Mutating a nanobody against flagellar export protein FliJ

Target, FliJ from Streptosporangiales: MNATLTVVRQLGQLSRELDKAVEELGKAELEAVDAEADYKVAYSKAFREAEGPVEDRKQIATAQTDDLFRVWGKAVAVVRLQREHIKALHARIDVGRTIQSTARAEMALAGSGVTP

Starting nanobody: QVQLQESGGGLVQAGGSLRLSCAASGRDVILIYTGWFRQAPGKEREFVATIKLVSGKTYYTDSVKGRFTISRDNAKNTVYLQMNSLKPDDTAVYYCAASDTYLFDVENPDGYQYWGQGTQVTVSS

Structure prediction before any mutation:
Amino acid sequence: MNATLTVVRQLGQLSRELDKAVEELGKAELEAVDAEADYKVAYSKAFREAEGPVEDRKQIATAQTDDLFRVWGKAVAVVRLQREHIKALHARIDVGRTIQSTARAEMALAGSGVTP
Amino acid sequence: QVQLQESGGGLVQAGGSLRLSCAASGRDVILIYTGWFRQAPGKEREFVATIKLVSGKTYYTDSVKGRFTISRDNAKNTVYLQMNSLKPDDTAVYYCAASDTYLFDVENPDGYQYWGQGTQVTVSS
Repeated sequence: MNATLTVVRQLGQLSRELDKAVEELGKAELEAVDAEADYKVAYSKAFREAEGPVEDRKQIATAQTDDLFRVWGKAVAVVRLQREHIKALHARIDVGRTIQSTARAEMALAGSGVTP
Repeated sequence: QVQLQESGGGLVQAGGSLRLSCAASGRDVILIYTGWFRQAPGKEREFVATIKLVSGKTYYTDSVKGRFTISRDNAKNTVYLQMNSLKPDDTAVYYCAASDTYLFDVENPDGYQYWGQGTQVTVSS
């Protein structure tokens, strides 16, 4: 019974961790949207202000906005990592629920005098 | 890494003005926000103002709105805090802080990776 109570406490802790991870994902997504918007505005401005053939203007705009492009890329990577963290938390919760369900079924059978 | 150097602190009478400067130097790291926090003795560090360097969008804590103006000079890698109508309650060490990431909560000091050493602002009655 102490092992079952331990699993119940761990599930409560995992549920709180999941709630926090969902909040952090939401923040990361809004940050990535903000970084994307800044990059696209900066690229458009750099392209409009550049002179010459279209391909040369693209190269100028790319060079001028490379740092913002990389910042946006890192923000997107954080979103992806947070989604994987949430998947891992769900998997740990699923394992804990299976352990708890198995323990309850065993106790119910023992209390009824029926052995599987 | 980025280094931040504050200047412009000092002693001023209530109702007076000061302008703080924060010059950024060091490795090529794009800064997204640069702003100011302050800490009075015995109190927690509090957000004052920040500016998003790409767009120039500004953010202020309520107690300084209308009195303080944050601005930037991207060519000089410098951010300024113009402090007008100073009150004794504004007395604190003012810290320049910068972030190289986009922030959901610009008022949270945990989002800022680079900090200056601080400059004392004292407002006498």

Residues are numbered sequentially along each chain, not by an antibody numbering scheme. Everything here, structures and binding outcomes alike, is computed rather than measured.

The site is a helical surface of FliJ. One stretch supplies K27, A28, E31, D34, A35 and D38, and another supplies D67, L68, V71, K74, A75 and V78, so acidic side chains lie close to nonpolar ones.

In the starting model, the binder's I30 (CDR1) rests against target D67 and L68. In CDR2, K52 forms salt bridges with target D34 and D38, while V54 sits against D38 and L68. In CDR3, Y102 lies across target E31, D34, A35, D38 and V71 and hydrogen bonds to D38. F104 covers target K27, L30 and E31, and its backbone hydrogen bonds to E31.

Each mutant is built on and compared with the template, meaning the best design so far. All mutations are in the binder.

1. Bottom line on Y102H/F104Y: much poorer predicted binding. The mutant cannot be placed reliably on FliJ, so there are no new contacts to inspect. Histidine is shorter than tyrosine and may not reproduce its hydrogen bond to target D38, while tyrosine at 104 adds a hydroxyl to a ring that lay against target K27, L30 and E31. Either could be the problem, and the starting design remains the template.

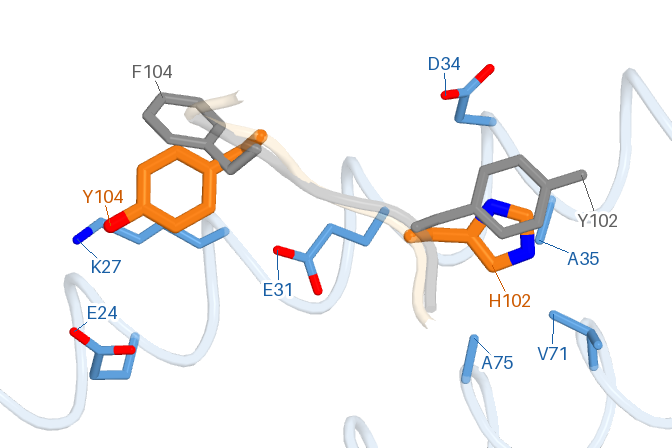
Y102H/F104Y overlaid on the template's pose near target K27, E31, D34, A35 and V71, with old side chains in gray, new ones in orange and target residues in blue. These views use one predicted model apiece and draw its polar contacts as dashes; some don't hold up in repeat predictions, and the text doesn't count them.

2. Once L103V is introduced, the nanobody is predicted to be a weaker binder. Leucine and valine at this CDR3 position both only graze target E31. The losses are elsewhere: binder I30 leaves target L68, K52 loses its salt bridge to D34, and the F104 backbone loses its hydrogen bond to E31. Valine branches right next to the backbone, so it may reshape the loop and shift the whole binder. L103 stays.

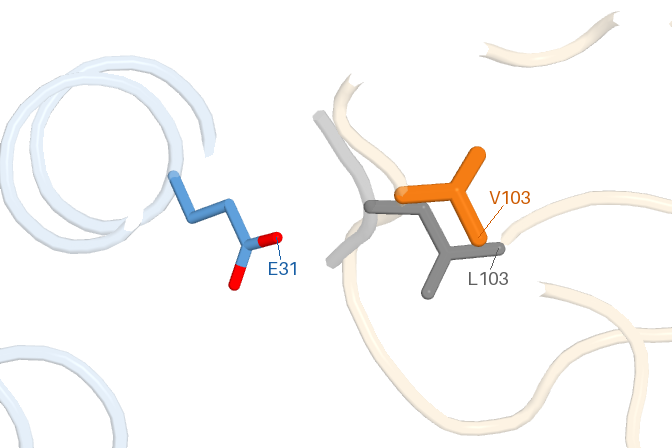
L103V beside target E31.

3. So here's the deal with the K52Y/L103Y mutant: it is predicted to bind much worse, with no dependable docked arrangement. A neutral tyrosine cannot replace the salt bridges from K52 to target D34 and D38, which is a plausible cause. However, a bulky ring also arrives at 103, where leucine only brushed target E31, and the two effects cannot be separated. Neither mutation is kept.

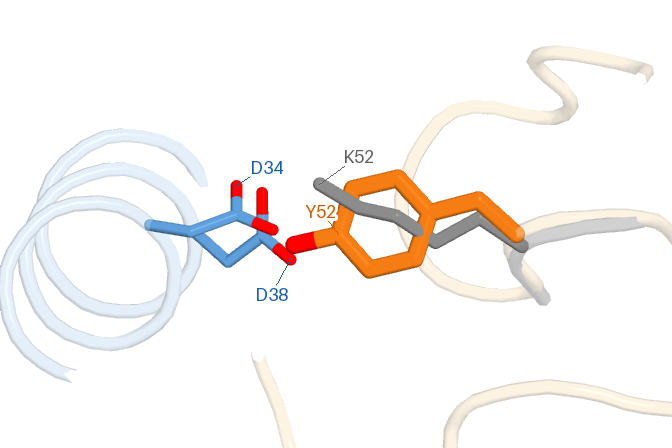
K52Y overlaid on the template's pose, with target D34 and D38.

4. After V54Y/Y102I, the binder is expected to hold FliJ far more loosely than the template does. No trustworthy complex emerges. Isoleucine at 102 gives up the tyrosine's broad coverage and has no polar group to offer target D38. Tyrosine at 54 may also be too large for the spot valine occupies against target D38 and L68. The blame could lie with either, and both are dropped.

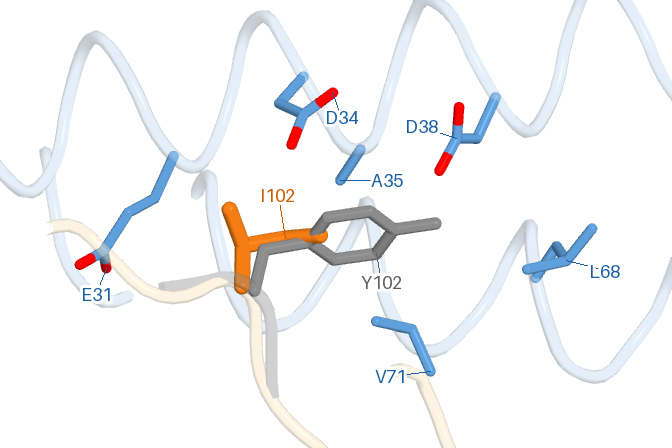
Y102I overlaid on the template's pose among target E31, D34, A35, D38, L68 and V71.

5. Bottom line on K52R: improved predicted binding. Arginine keeps the salt bridges that lysine made to target D34 and D38, and it now also lies snugly against both residues. Its flat guanidinium group spreads the positive charge over a wider surface with more hydrogen bond donors, which probably suits a pair of aspartates one helical turn apart. This is a single mutation, so it earns the credit, and the K52R mutant becomes the template.

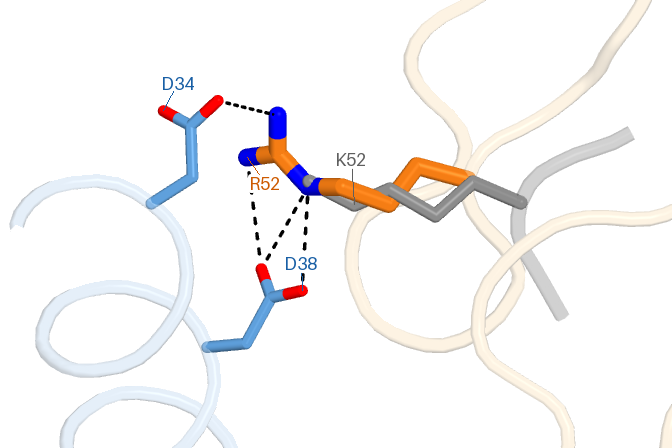
K52R with target D34 and D38.

6. Once F104L is introduced, the nanobody becomes a far weaker binder by prediction, and its position on FliJ is uncertain. The phenylalanine lay against target K27, L30 and E31. Leucine is still nonpolar but is smaller and not flat, so it may cover that patch poorly while the rest of CDR3 is unchanged. The template keeps F104.

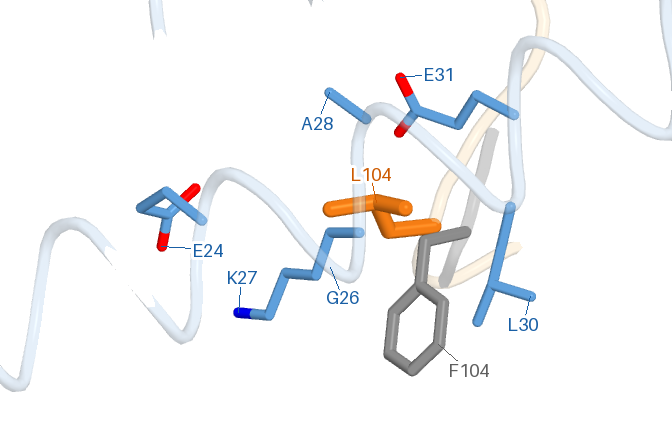
F104L overlaid on the template's pose near target K27, A28, L30 and E31.

7. So here's the deal with the S55T mutant: it is predicted to bind worse. Serine and threonine at this CDR2 position are both only in glancing contact with target D38, but binder R52 loses its close fit against that aspartate. The extra methyl group may nudge the loop enough to disturb the arginine, with nothing gained in return. S55 stays.

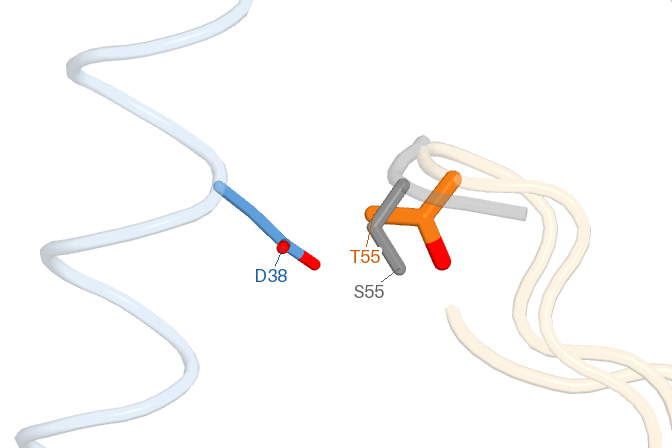
S55T beside target D38.

8. After I30M/S55Q, the computed hold on FliJ is much looser than the template's, and the binder finds no well-defined placement. Methionine swaps a compact, branched side chain for a flexible one against target D67 and L68. Glutamine lengthens position 55, at the edge of target D38, where threonine was already unfavorable. Either may contribute, and neither is carried forward.

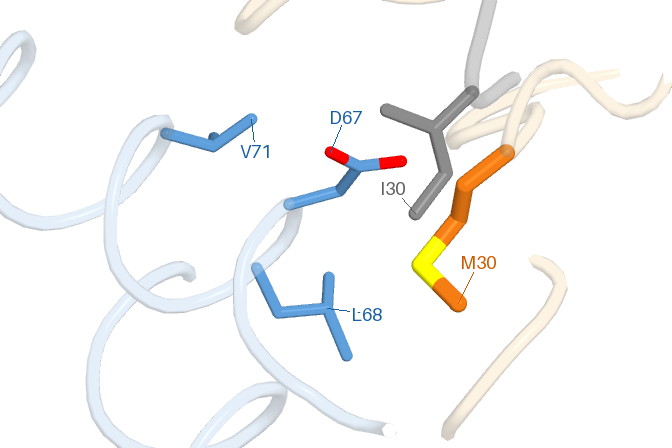
I30M with target D67, L68 and V71.

9. Bottom line on Y33I: much poorer predicted binding, with no reliable model of the complex. This CDR1 tyrosine has only a marginal contact with target D34, so the contacts do not explain the size of the drop. The ring might support the neighboring loops, or its hydroxyl might suit the acidic surroundings better than a purely nonpolar side chain. Y33 is retained.

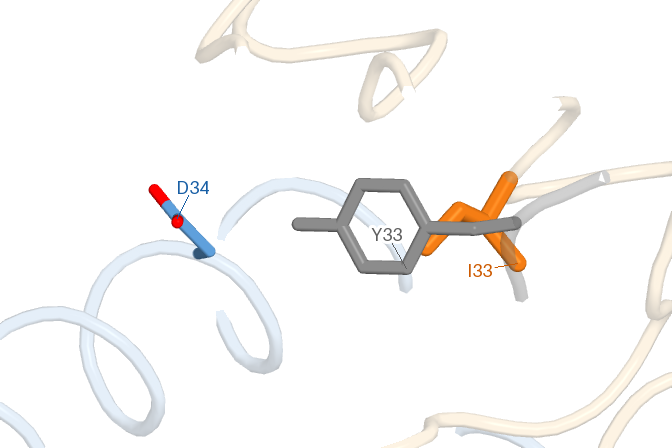
Y33I near target D34.

10. Once D100N/F104Y is introduced, the nanobody is expected to be a much weaker binder, and no convincing binding mode appears. Binder D100 has no persistent contact with FliJ. Removing a negative charge near an acidic site sounds harmless, but the aspartate could be helping to shape CDR3. F104Y again puts a hydroxyl by target K27, L30 and E31. It has now appeared in two poor mutants, though never alone, so it is only a suspect. The template is unchanged.

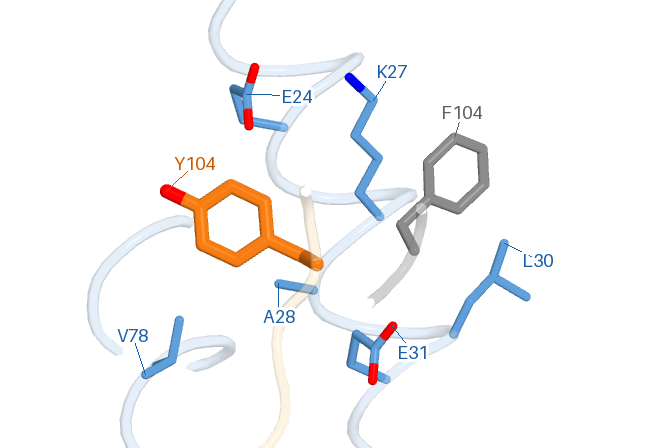
F104Y near target K27, A28, L30 and E31.

11. So here's the deal with the I32Y mutant: modelled binding is far worse, and the binder cannot be positioned with any certainty. I32 in CDR1 makes only light contact with target L68. A tyrosine there may crowd the target helix or the binder's own loops, though the contacts cannot confirm that. Isoleucine stays.

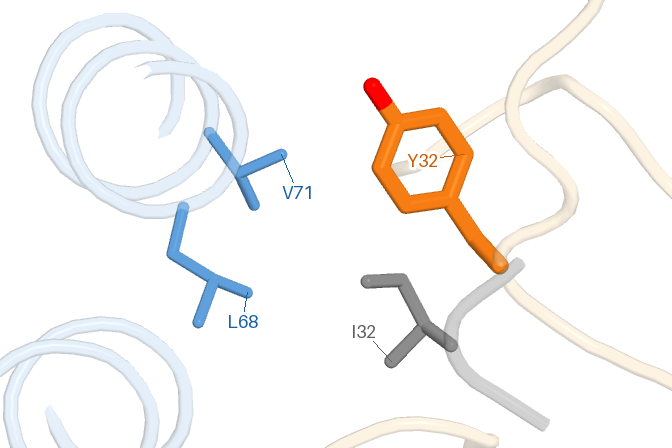
I32Y with target L68 and V71.

12. After Y102K, the binder is predicted to grip FliJ much more loosely than the template does. Again there is no credible complex. Lysine looks reasonable beside target E31, D34 and D38, but the tyrosine also touched the nonpolar A35 and V71. A long, charged side chain probably fits this partly covered spot badly, despite the nearby acids. The mutation is dropped.

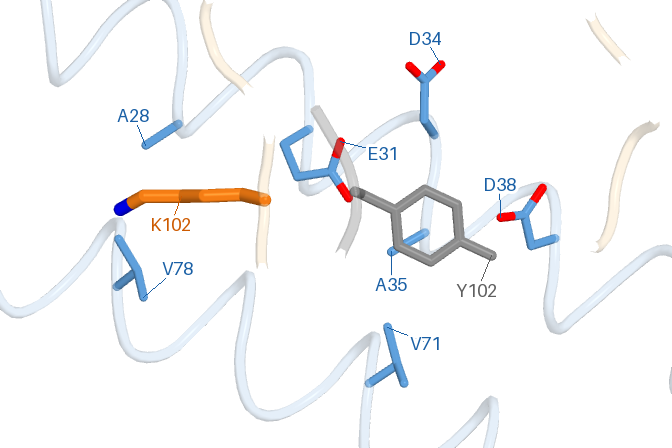
Y102K among target E31, D34, A35, D38 and V71.

13. Bottom line on Y102N/F104L: improved predicted binding, and this mutant becomes the template. N102 gives up most of the tyrosine's contacts, including the hydrogen bond to target D38. It stays against E31 and hydrogen bonds to the backbone of target V71. L104 rests on target K27 and A28, without the phenylalanine's contacts to L30 and E31. CDR1 also comes into play: binder I32 now presses against target V71, and Y33 both lies against E31 and hydrogen bonds to it. Binder R52 loses its salt bridge to D34 but still touches it, and pairs with E31 and D38. The smaller CDR3 side chains seem to let the nanobody settle differently. F104L alone was strongly unfavorable, so its effect depends on position 102. Y102N has not been tried alone, so the gain belongs to the pair.

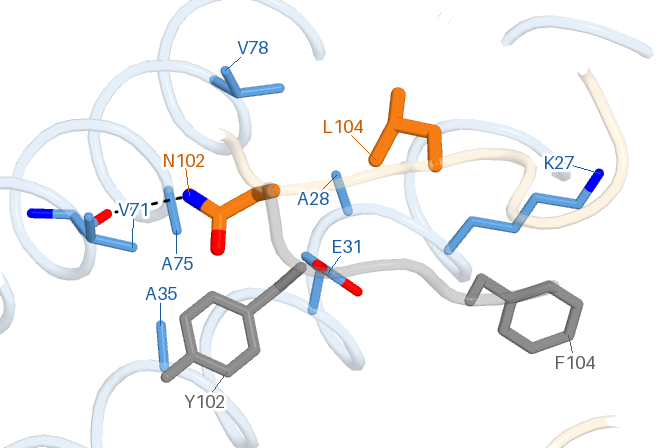
Y102N/F104L with target K27, A28, E31, A35, V71 and A75.

14. Once S55A/N102L is introduced, the predicted result is a far weaker binder with no settled position on FliJ. Leucine is close to asparagine in size, but its side chain cannot hydrogen bond to the backbone of target V71, and it puts a nonpolar group against E31. That is a plausible cause, although alanine also removes the serine hydroxyl near target D38. N102 and S55 both stay.

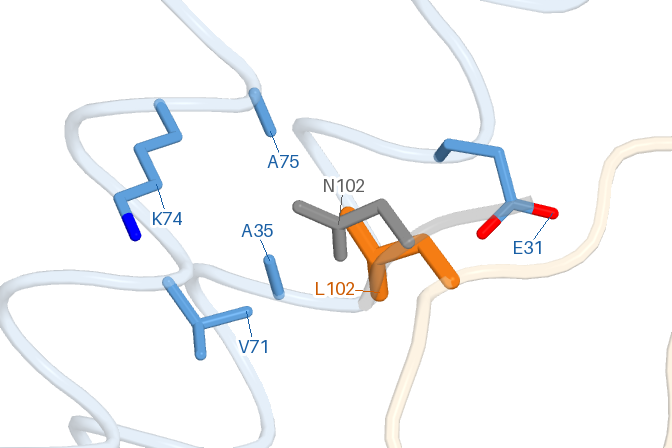
N102L with target E31, A35, V71, K74 and A75.

15. So here's the deal with the R52W/S55Q mutant: it is computed to bind much worse, and no reliable docking results. Tryptophan is bulky and neutral, so it cannot keep the arginine's salt bridges to target E31 and D38. This echoes the mutant containing K52Y, but S55Q has also appeared in a poor mutant before, so the cause is not isolated. Both mutations are discarded.

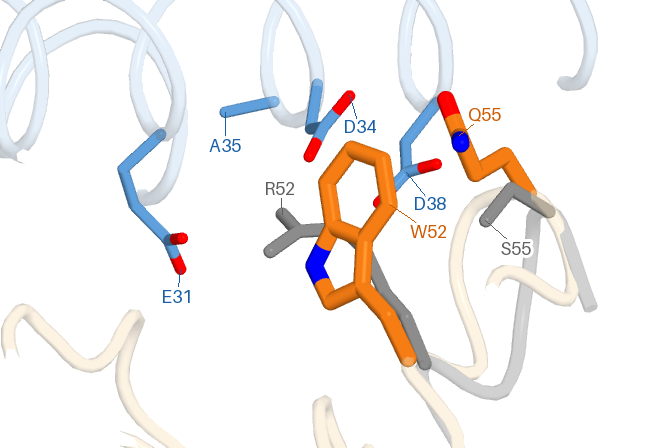
R52W/S55Q overlaid on the template's pose, with target E31, D34, A35 and D38.

The best design overall is K52R/Y102N/F104L. It is predicted to bind far better than the starting nanobody, although its modelled interface is only moderately confident.

Final nanobody: QVQLQESGGGLVQAGGSLRLSCAASGRDVILIYTGWFRQAPGKEREFVATIRLVSGKTYYTDSVKGRFTISRDNAKNTVYLQMNSLKPDDTAVYYCAASDTNLLDVENPDGYQYWGQGTQVTVSS

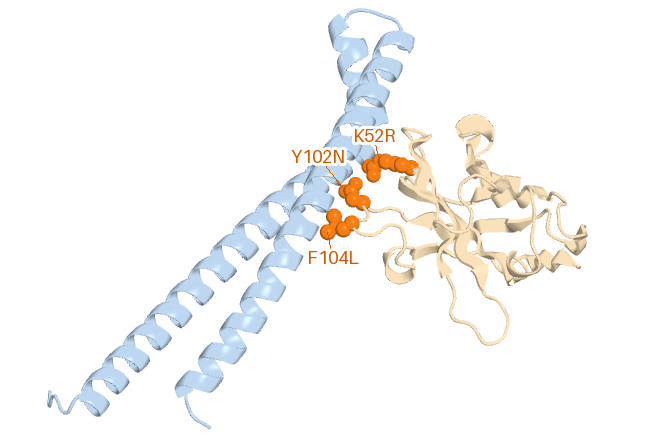
The whole final complex, with FliJ in pale blue, the nanobody in pale orange and the side chains that differ from the start as orange spheres.

So what does FliJ want from a binder? The predictions favor positive charge from CDR2 facing the acidic helix. Arginine does better than lysine at binder position 52, pairing with target E31 and D38 in the final model, while binder K57 pairs with D34. Target E31 is also served by hydrogen bonds from binder Y33 and the L103 backbone. Aliphatic side chains suit the rest of the site: binder I30 against target D67 and L68, I32 against V71, and V54 against D38 and L68.

In CDR3, the predictions favor treating 102 and 104 together. A small, polar N102 reaching the backbone of target V71, paired with L104 against target K27 and A28, beats the original aromatic pair.

They disfavor leucine at 104 while 102 is still tyrosine, and lysine at 102. They also disfavor I32Y, Y33I, S55T and L103V, so a residue with little target contact is not necessarily free to change. Aromatics at 52 or 54, aliphatic residues at 102 and tyrosine at 104 look risky too, but those appear only in double mutants, so the evidence against them is weaker.